# Side-chain replacements in a minibinder against a bacterial nucleic acid-binding Zn ribbon protein

Target, a bacterial nucleic acid-binding Zn ribbon protein: MTRLNRYRYVGPAEILARQVDPVGMVIADTRGALDTWFDDQRATGLAEPATFVVDLHGTLRVAPRQSEHVACAAGQDVLAAGEISFAASNIGYSVQAVSNQSTGYCPDPDCWPAVAEALDRLGMPHPGGFTAALTFRRCTACGERNIVRDGDFACALCDGVLPPHWNFGPA

Starting minibinder, 84 residues: SRIERKLKQIFNFLADSPEAKYFIKENGATDILELSNEKIIELMEEKHAFPFFGVSPEEIEDIKKVDFSEFLKKNPDFAERLKV

The predicted pose of the binder on its target:
């Protein structure tokens, strides 16, 4: 049932070639590391979306919103990638919004279990699913990249049928 | 047209993004219609829309000439979905 795919970087090669470690990134291997990062971000606001990946060890990595997903991943494959925002209350921090929105990795919505496991390991409350989930597909007829909307698996450019399964892997 | 189809995909992508609403708010606006064309292009670039949707450098120059206010009036549900 819960299948964890690996997603390789599929964005522009020049971004991969130029990428450097993001300023202000945290590798959240402990809740304490993540809490320190939250304290540092309070001046800019926790509701601001941040860039995240779940690396191949299942570790959450978070960086400021303008950071590249591939830089956050140090150029490696990921289990998940997207945008995440947090909220603070008197009793702690929680995930306010979370998506799989990464054009560099185009992860499928069923990467959510990897996100959930990374957050659960940190004791980080979350919504139980993506608050915004995108279905990325490449049209095999014309090659154009698509985001499937409303379950309509038709290419927006050529009207060709989009694959039912994630198809950004090797040919 | 090809440009129009790509713009519709880009605006759907932006409308699904919480970051796009945050960008609009950061610029002191309440919806995307209040942003200048230059700010809308900046948002598209921040979201990496052009490389994802295969928009060539020549097509980017054509997109910069589009009157986005008129485009959004022709496609009013994008503007509605991009209210803060």
């Amino acid at each position: 049932m819960t299948r964890l795919n690996r997603y390789r970087y599929v964005g522009p090669a020049e971004i991969l070639a130029r990428q450097v470690d993001p300023v202000g990134m945290v590798i959240a291997d402990t809740r304490g590391a993540l809490d320190t990062w939250f304290d540092d971000q309070r001046a800019t606001g926790l509701a601001e979306p941040a860039t995240f990946v779940v690396d191949l060890h299942g570790t959450l990595r978070v960086a400021p919103r303008q950071s590249e997903h591939v830089a956050c991943a140090a150029g490696q494959d990921v289990l998940a990638a997207g945008e995440i925002s947090f909220a603070a209350s008197n009793i702690g921090y929680s995930v306010q919004a979370v998506s799989n929105q990464s054009t560099g990795y185009c992860p499928d919505p069923d990467c959510w279990p990897a996100v959930a496991e990374a957050l659960d390991r940190l004791g980080m409350p979350h919504p139980g699913g993506f608050t915004a989930a995108l279905t990325f597909r490449r049209c095999t007829a014309c090659g154009e990249r698509n985001i499937v909307r409303d379950g309509d698996f038709a290419c927006a450019l050529c009207d060709g049928v989009l694959p039912p399964h994630w198809n950004f892997g090797p040919a | 047209s090809r440009i129009e189809r790509k713009l519709k995909q880009i605006f759907n992508f932006l409308a699904d993004s919480p970051e796009a609403k945050y960008f609009i708010k950061e610029n002191g606006a309440t919806d995307i219609l209040e942003l200048s064309n230059e700010k809308i292009i900046e948002l598209m670039e921040e979201k990496h829309a052009f490389p994802f949707f295969g928009v060539s450098p020549e097509e980017i120059e054509d997109i910069k000439k589009v009157d986005f206010s008129e485009f959004l009036k022709k496609n009013p549900d994008f503007a509605e979905r991009l209210k803060v």

The site on the target consists mostly of strands and loops. One part includes Pro49, Ala97 and Val98, together with the charged Arg65 and Glu83. The site continues through Gln101 and Thr103 and takes in much of the segment from Glu144 to Asp159.

All structures here are predicted, and every binding outcome is computed from them rather than measured. Each mutant is made from, and compared with, the best design so far, called the template.

## F13Y and F53H

The F13Y/F53H mutant is predicted to lose much of its affinity for the target. Binder Tyr13 keeps most contacts of the phenylalanine but leaves target Leu134. Binder His53 gives up the packing on target Ile147 and only grazes Glu144. Both replacements add polarity where rings meet hydrophobic side chains, a plausible cost that cannot be divided between them.

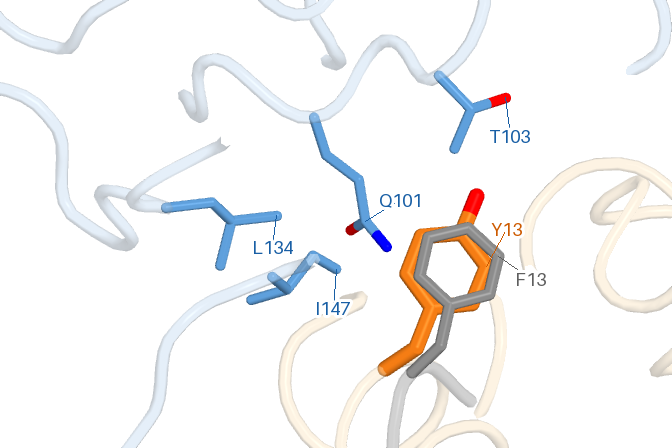
F13Y beside target Gln101, Thr103, Leu134 and Ile147, with the old side chain in gray, the new one in orange and target residues in blue. Throughout, dashed lines are the polar contacts of just the one model drawn; only those that persist from model to model count as bonds in the text.

## F13V and E19R

Following F13V and E19R, the modelled complex is less stable. The small Val13 still touches target Ile147 but no longer packs against Gln101, Thr103 or Leu134. Binder Arg19 exchanges a salt bridge with target Arg65 for one with Glu83 and adds hydrogen bonds to Thr51 and the Arg65 backbone. These polar gains may fail to repay the lost aromatic packing.

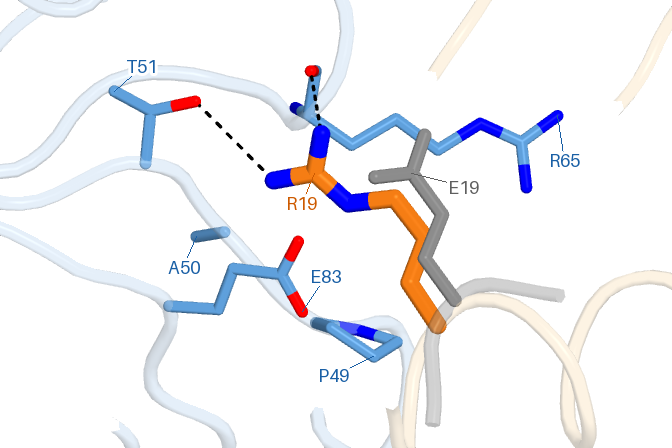
E19R with target Pro49, Thr51, Arg65 and Glu83.

## P18I and E19I

Against the template, predicted binding of P18I/E19I is stronger. Binder Pro18 hardly reaches the target, whereas Ile18 lies against target Pro49, Glu83, Ala97, Val98 and Ser99. Unlike proline, it has a backbone NH, and its backbone now hydrogen-bonds to Glu83. Binder Ile19 forfeits the salt bridge to target Arg65 but keeps the packing and removes a negative charge near Glu83. Better nonpolar coverage and less repulsion probably both contribute. Both replacements enter the template.

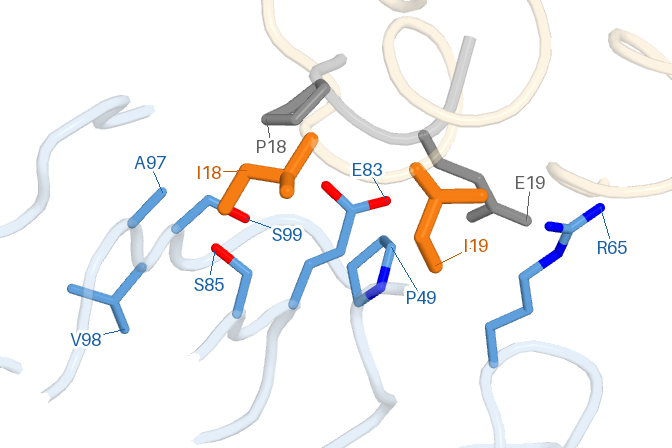
P18I and E19I with target Pro49, Arg65, Glu83, Ala97, Val98 and Ser99.

## S17K and E26M

The computed grip of S17K/E26M on the target loosens sharply. Binder Ser17 hydrogen-bonds to target Glu83 and Gln101. Lys17 engages both, forming a salt bridge with Glu83, but binder Phe13 and Lys47 lose their hydrogen bonds to Gln101, which suggests that the longer chain disturbs its surroundings. Binder Met26 also gives up the salt bridge to target Arg65.

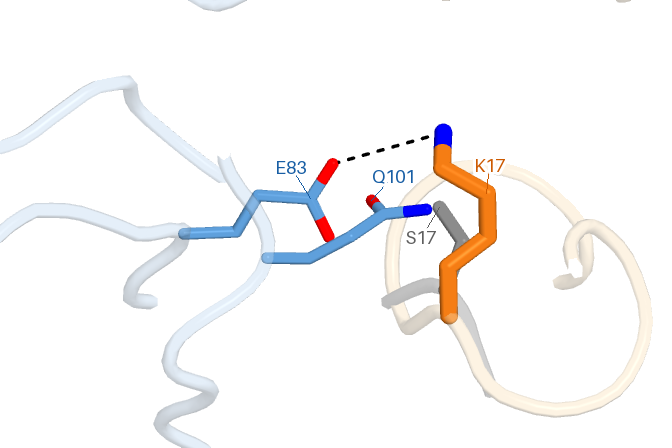
S17K with target Glu83 and Gln101.

## Q9L and F52M

Under Q9L and F52M, binding is predicted to be better. Binder Leu9 drops a hydrogen bond to target Asn146 but extends its packing from Ala156 to Glu144 and Leu157. Binder Met52 stays on target Thr103, trades Cys106 and Phe136 for Pro12 and Gly104, and hydrogen-bonds to Arg145 through its backbone. Binder Asn12 and Ala15 also gain hydrogen bonds to target Arg149. Leucine may suit its partly nonpolar patch, and flexible methionine may let the backbone settle, although neither effect is isolated. This mutant becomes the template.

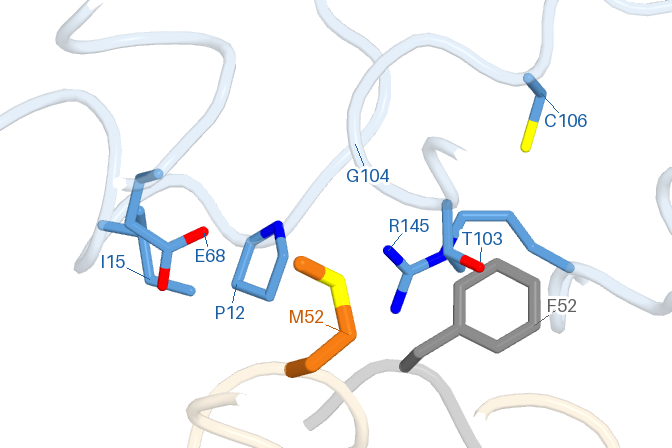
F52M with target Pro12, Thr103, Gly104, Cys106 and Arg145.

## H48G and M52F

The H48G/M52F mutant is expected to lose affinity. Binder His48 rests on target Glu68 and hydrogen-bonds to the Gln66 backbone, while glycine makes no lasting contact. Binder Phe52 returns to target Cys106 and Phe136 and loses the backbone bond to Arg145. The result fits a preference for methionine, but removing the histidine could equally explain it.

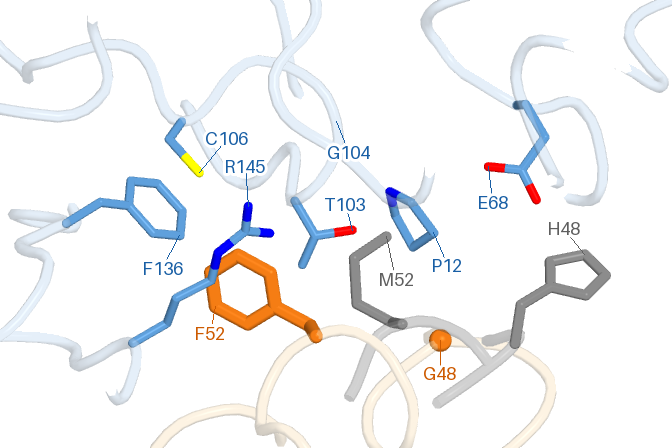
M52F and H48G with target Pro12, Glu68, Thr103, Cys106, Phe136 and Arg145.

## E26A and F53Y

Following E26A and F53Y, the predicted complex is about equally stable, and the template is retained. Binder Ala26 cannot form the salt bridge to target Arg65, so that pairing appears dispensable. Binder Tyr53 preserves the ring contact with target Thr103 and reaches Glu144, with no evident net benefit.

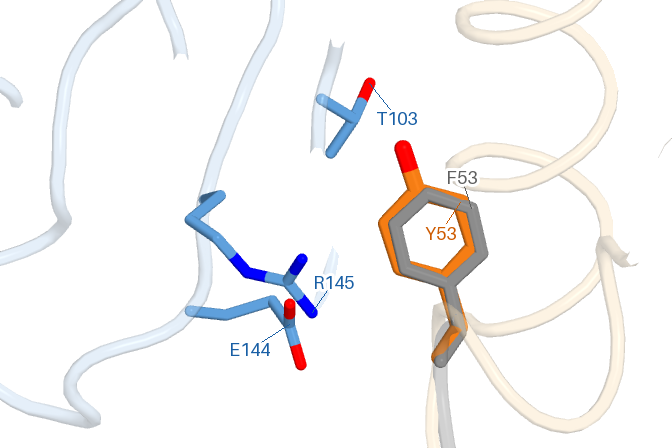
F53Y with target Thr103, Glu144 and Arg145.

## S17A and F53Q

Relative to the template, S17A/F53Q has far weaker computed binding. Binder Ala17 lacks the hydroxyl that bonds to target Glu83, although its backbone bonds to Gln101. Binder Gln53 only skims target Thr103, where phenylalanine packs. The loss of the serine bond, the ring or both may be responsible.

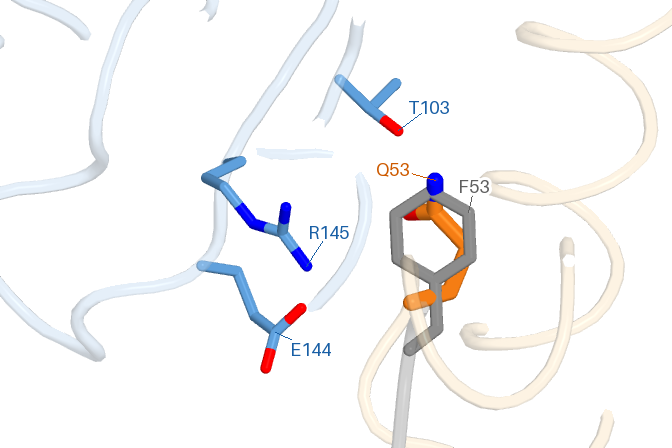
F53Q with target Thr103, Glu144 and Arg145.

## Y22F and D77P

The modelled grip of Y22F/D77P neither tightens nor loosens appreciably. Binder Phe22 covers target Glu48, Pro49 and Arg65 as tyrosine does, suggesting that the hydroxyl adds little. Binder Pro77 removes a negative charge near target Asp150 but makes almost no contact. Neither replacement is kept.

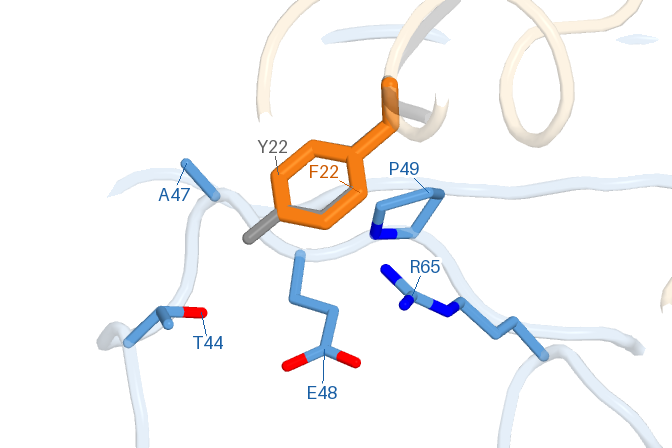
Y22F with target Glu48, Pro49 and Arg65.

## R2K and E26Q

Under R2K and E26Q, predicted binding is essentially unaffected, and the template stands. Binder position 2 has no persistent contact as either arginine or lysine. Binder Gln26 loses the salt bridge to target Arg65, again at no apparent cost, perhaps because water competes well for these charges.

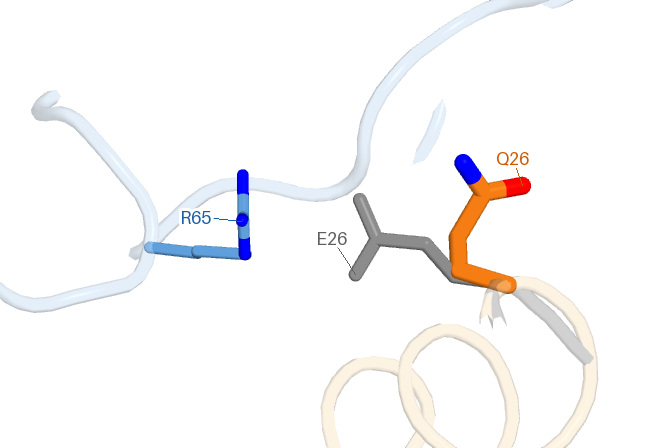
E26Q with target Arg65.

## R2P and K8Q

The R2P/K8Q mutant is predicted to keep roughly the affinity of the template and is not carried forward. Binder position 2 remains without a steady partner, and position 8 only brushes target Ala156 before and after. Around target Arg149, a salt bridge from binder Asp16 and bonds from the binder backbone give way to Asn12 packing and an Asp77 salt bridge, changes that may offset one another.

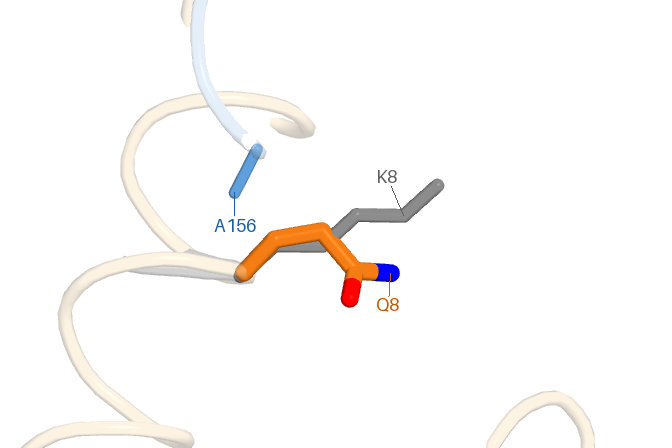
K8Q with target Ala156.

## I18K and Y22L

Following I18K and Y22L, the computed complex is much less stable. Binder Lys18 keeps its backbone bond to target Glu83 but stops packing against Glu83 and Val98, and it forms no salt bridge. Binder Leu22 meets the same residues as tyrosine. An unpaired charge on a largely nonpolar patch is a likely penalty, though losing the ring at position 22 may add to it.

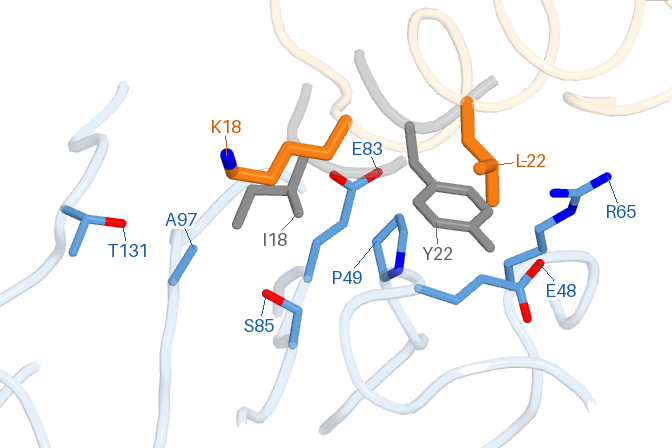
I18K and Y22L with target Glu48, Pro49, Arg65, Glu83 and Ala97.

## I19Y and K47G

Compared with the template, I19Y/K47G is predicted to bind more weakly. Binder Tyr19 retains the backbone bond to target Glu83 but not the packing against it, and Gly47 removes a salt bridge to the same residue. The hydrogen bond from binder Ser17 to Glu83 also disappears. Poorer engagement of this carboxylate probably underlies the decline.

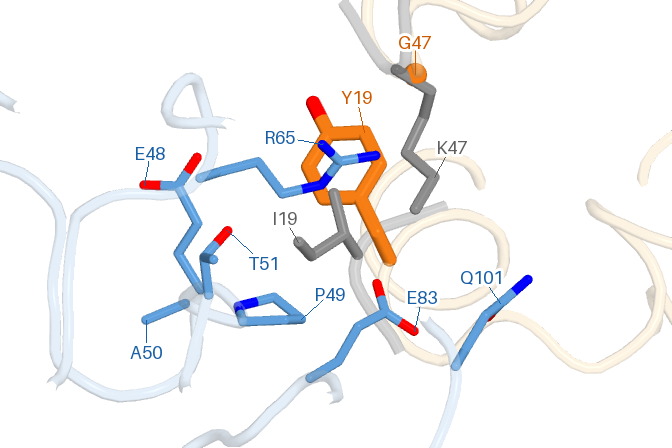
I19Y and K47G with target Pro49, Arg65, Glu83 and Gln101.

## L9K and I18W

The predicted grip of L9K/I18W loosens greatly. Binder Lys9 hydrogen-bonds to the backbone of target Arg145 but abandons Ala156 and Leu157, and binder Arg5 loses its bond to the Ala156 backbone. Binder Trp18 keeps every isoleucine contact and adds target Ser99. The lost contacts point toward position 9, but strain from the bulky tryptophan cannot be excluded.

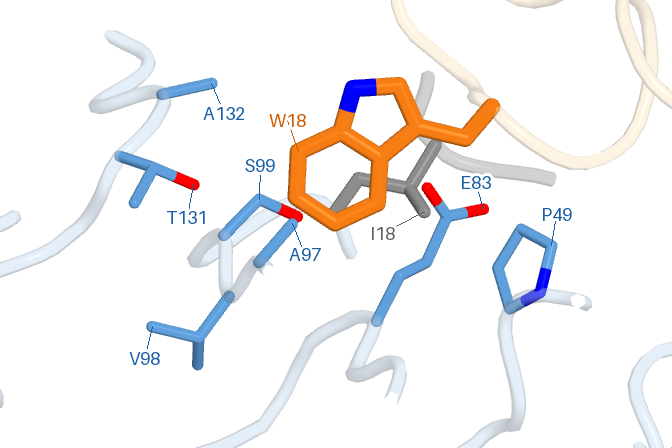
I18W with target Pro49, Glu83, Ala97, Val98 and Ser99.

## Y22W and E46L

Under Y22W and E46L, modelled binding is about the same, so the template is unchanged. Binder Trp22 stays on target Pro49 and Arg65 but leaves Glu48, while binder Leu46 touches only target Gln66. The salt bridges from binder positions 26 and 46 to Arg65 both vanish, further suggesting that pairing this charge matters little.

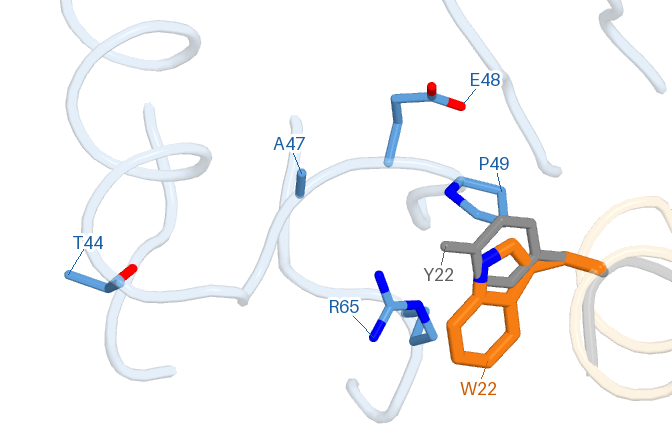
Y22W with target Glu48, Pro49 and Arg65.

## H48I and R81W

The H48I/R81W mutant is computed to lose affinity. Binder Ile48 still rests on target Glu68, but its side chain cannot hydrogen-bond to the Gln66 backbone. Binder Trp81 stays against target Arg149 and relieves a like-charge pairing there, yet loses the salt bridge to Asp150. Packing alone seems not to substitute for the polar contact at one or both positions.

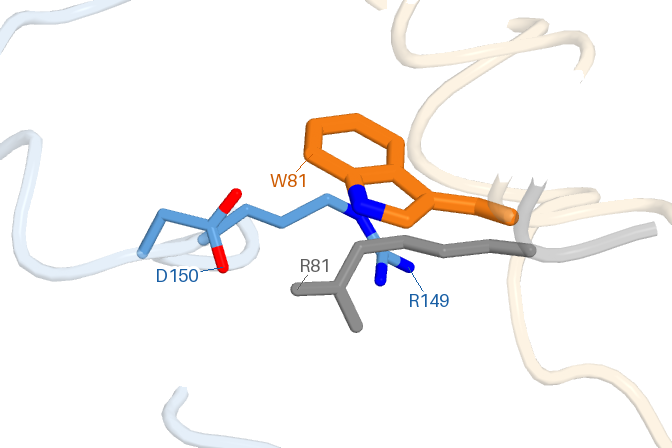
R81W with target Arg149 and Asp150.

## I18L and R81H

Following I18L and R81H, the modelled complex is about as stable as that of the template, which is retained. Binder Leu18 reproduces the isoleucine contacts and adds target Ile84. Binder His81 lies against target Arg149 and holds Asp150 by a hydrogen bond instead of a salt bridge. Each replacement appears to preserve the chemistry that its position needs.

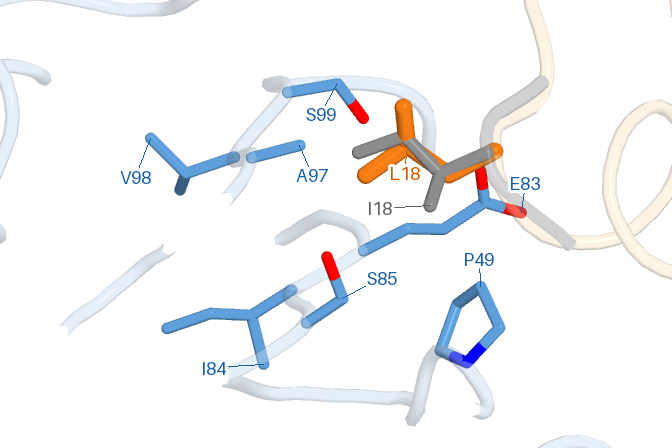
I18L with target Pro49, Glu83, Ile84, Ala97 and Val98.

## S17H and E46D

Set against the template, S17H/E46D is far weaker in predicted binding. Binder His17 still hydrogen-bonds to target Glu83 and adds packing on Glu83 and Gln101, while binder Asp46 keeps the salt bridge to target Arg65. These contacts do not readily explain so large a drop. Binder Asn12 loses a hydrogen bond to target Arg149, and binder positions 22 and 46 stop packing on Arg65, so the larger residue at 17 may displace the binder.

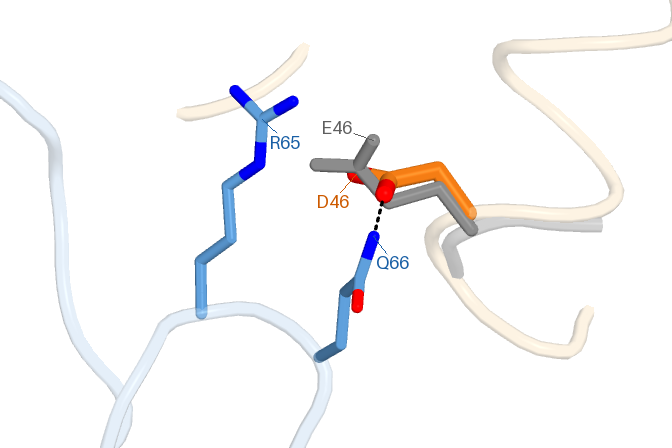
E46D with target Arg65 and Gln66.

## The design carrying Q9L, P18I, E19I and F52M

The best design overall has this sequence: SRIERKLKLIFNFLADSIIAKYFIKENGATDILELSNEKIIELMEEKHAFPMFGVSPEEIEDIKKVDFSEFLKKNPDFAERLKV

Its predicted binding is far better than that of the starting minibinder, and its interface is modelled with confidence.

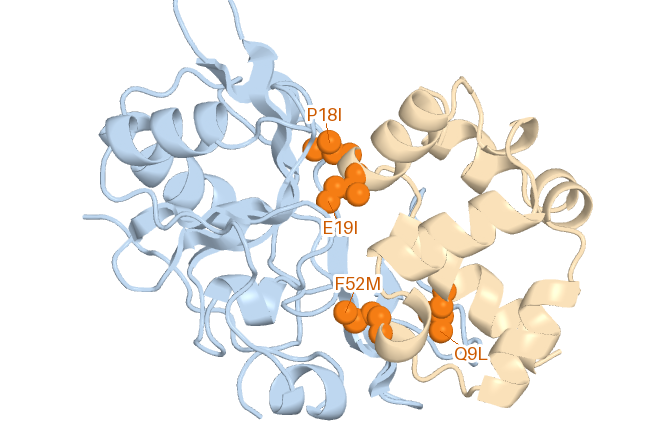
The whole complex, with the target in pale blue, the binder in pale orange and the Q9L, P18I, E19I and F52M side chains as orange spheres.

## What the target asks of a binder

Because replacements come in pairs, preferences at single positions are inferences. The predictions favor medium-sized aliphatic residues near target Pro49 and Glu83: isoleucine or leucine at binder position 18 and isoleucine at 19. The backbone of both positions, together with binder Ser17 and Lys47, supplies polar partners for Glu83. Every mutant that replaces Ser17, whether with lysine, alanine or histidine, fares far worse.

Elsewhere on the binder, the predictions favor Leu9 against target Ala156 and Leu157, and Phe13, Met52 and phenylalanine or tyrosine at 53 around target Thr103. They also favor binder His48 for the target Gln66 backbone, and arginine or histidine at 81 for target Asp150. Binder position 22 accepts phenylalanine, tyrosine or tryptophan, while positions 2, 8, 26, 46 and 77 tolerate losing their charge.

The models argue against lysine at binder positions 9 and 18, valine or tyrosine at 13, histidine or glutamine at 53, and possibly large rings at 18 and 19. A new salt bridge to target Glu83 does not by itself ensure better predicted binding. The gains come with well-fitted nonpolar side chains accompanied by hydrogen bonds from the binder backbone.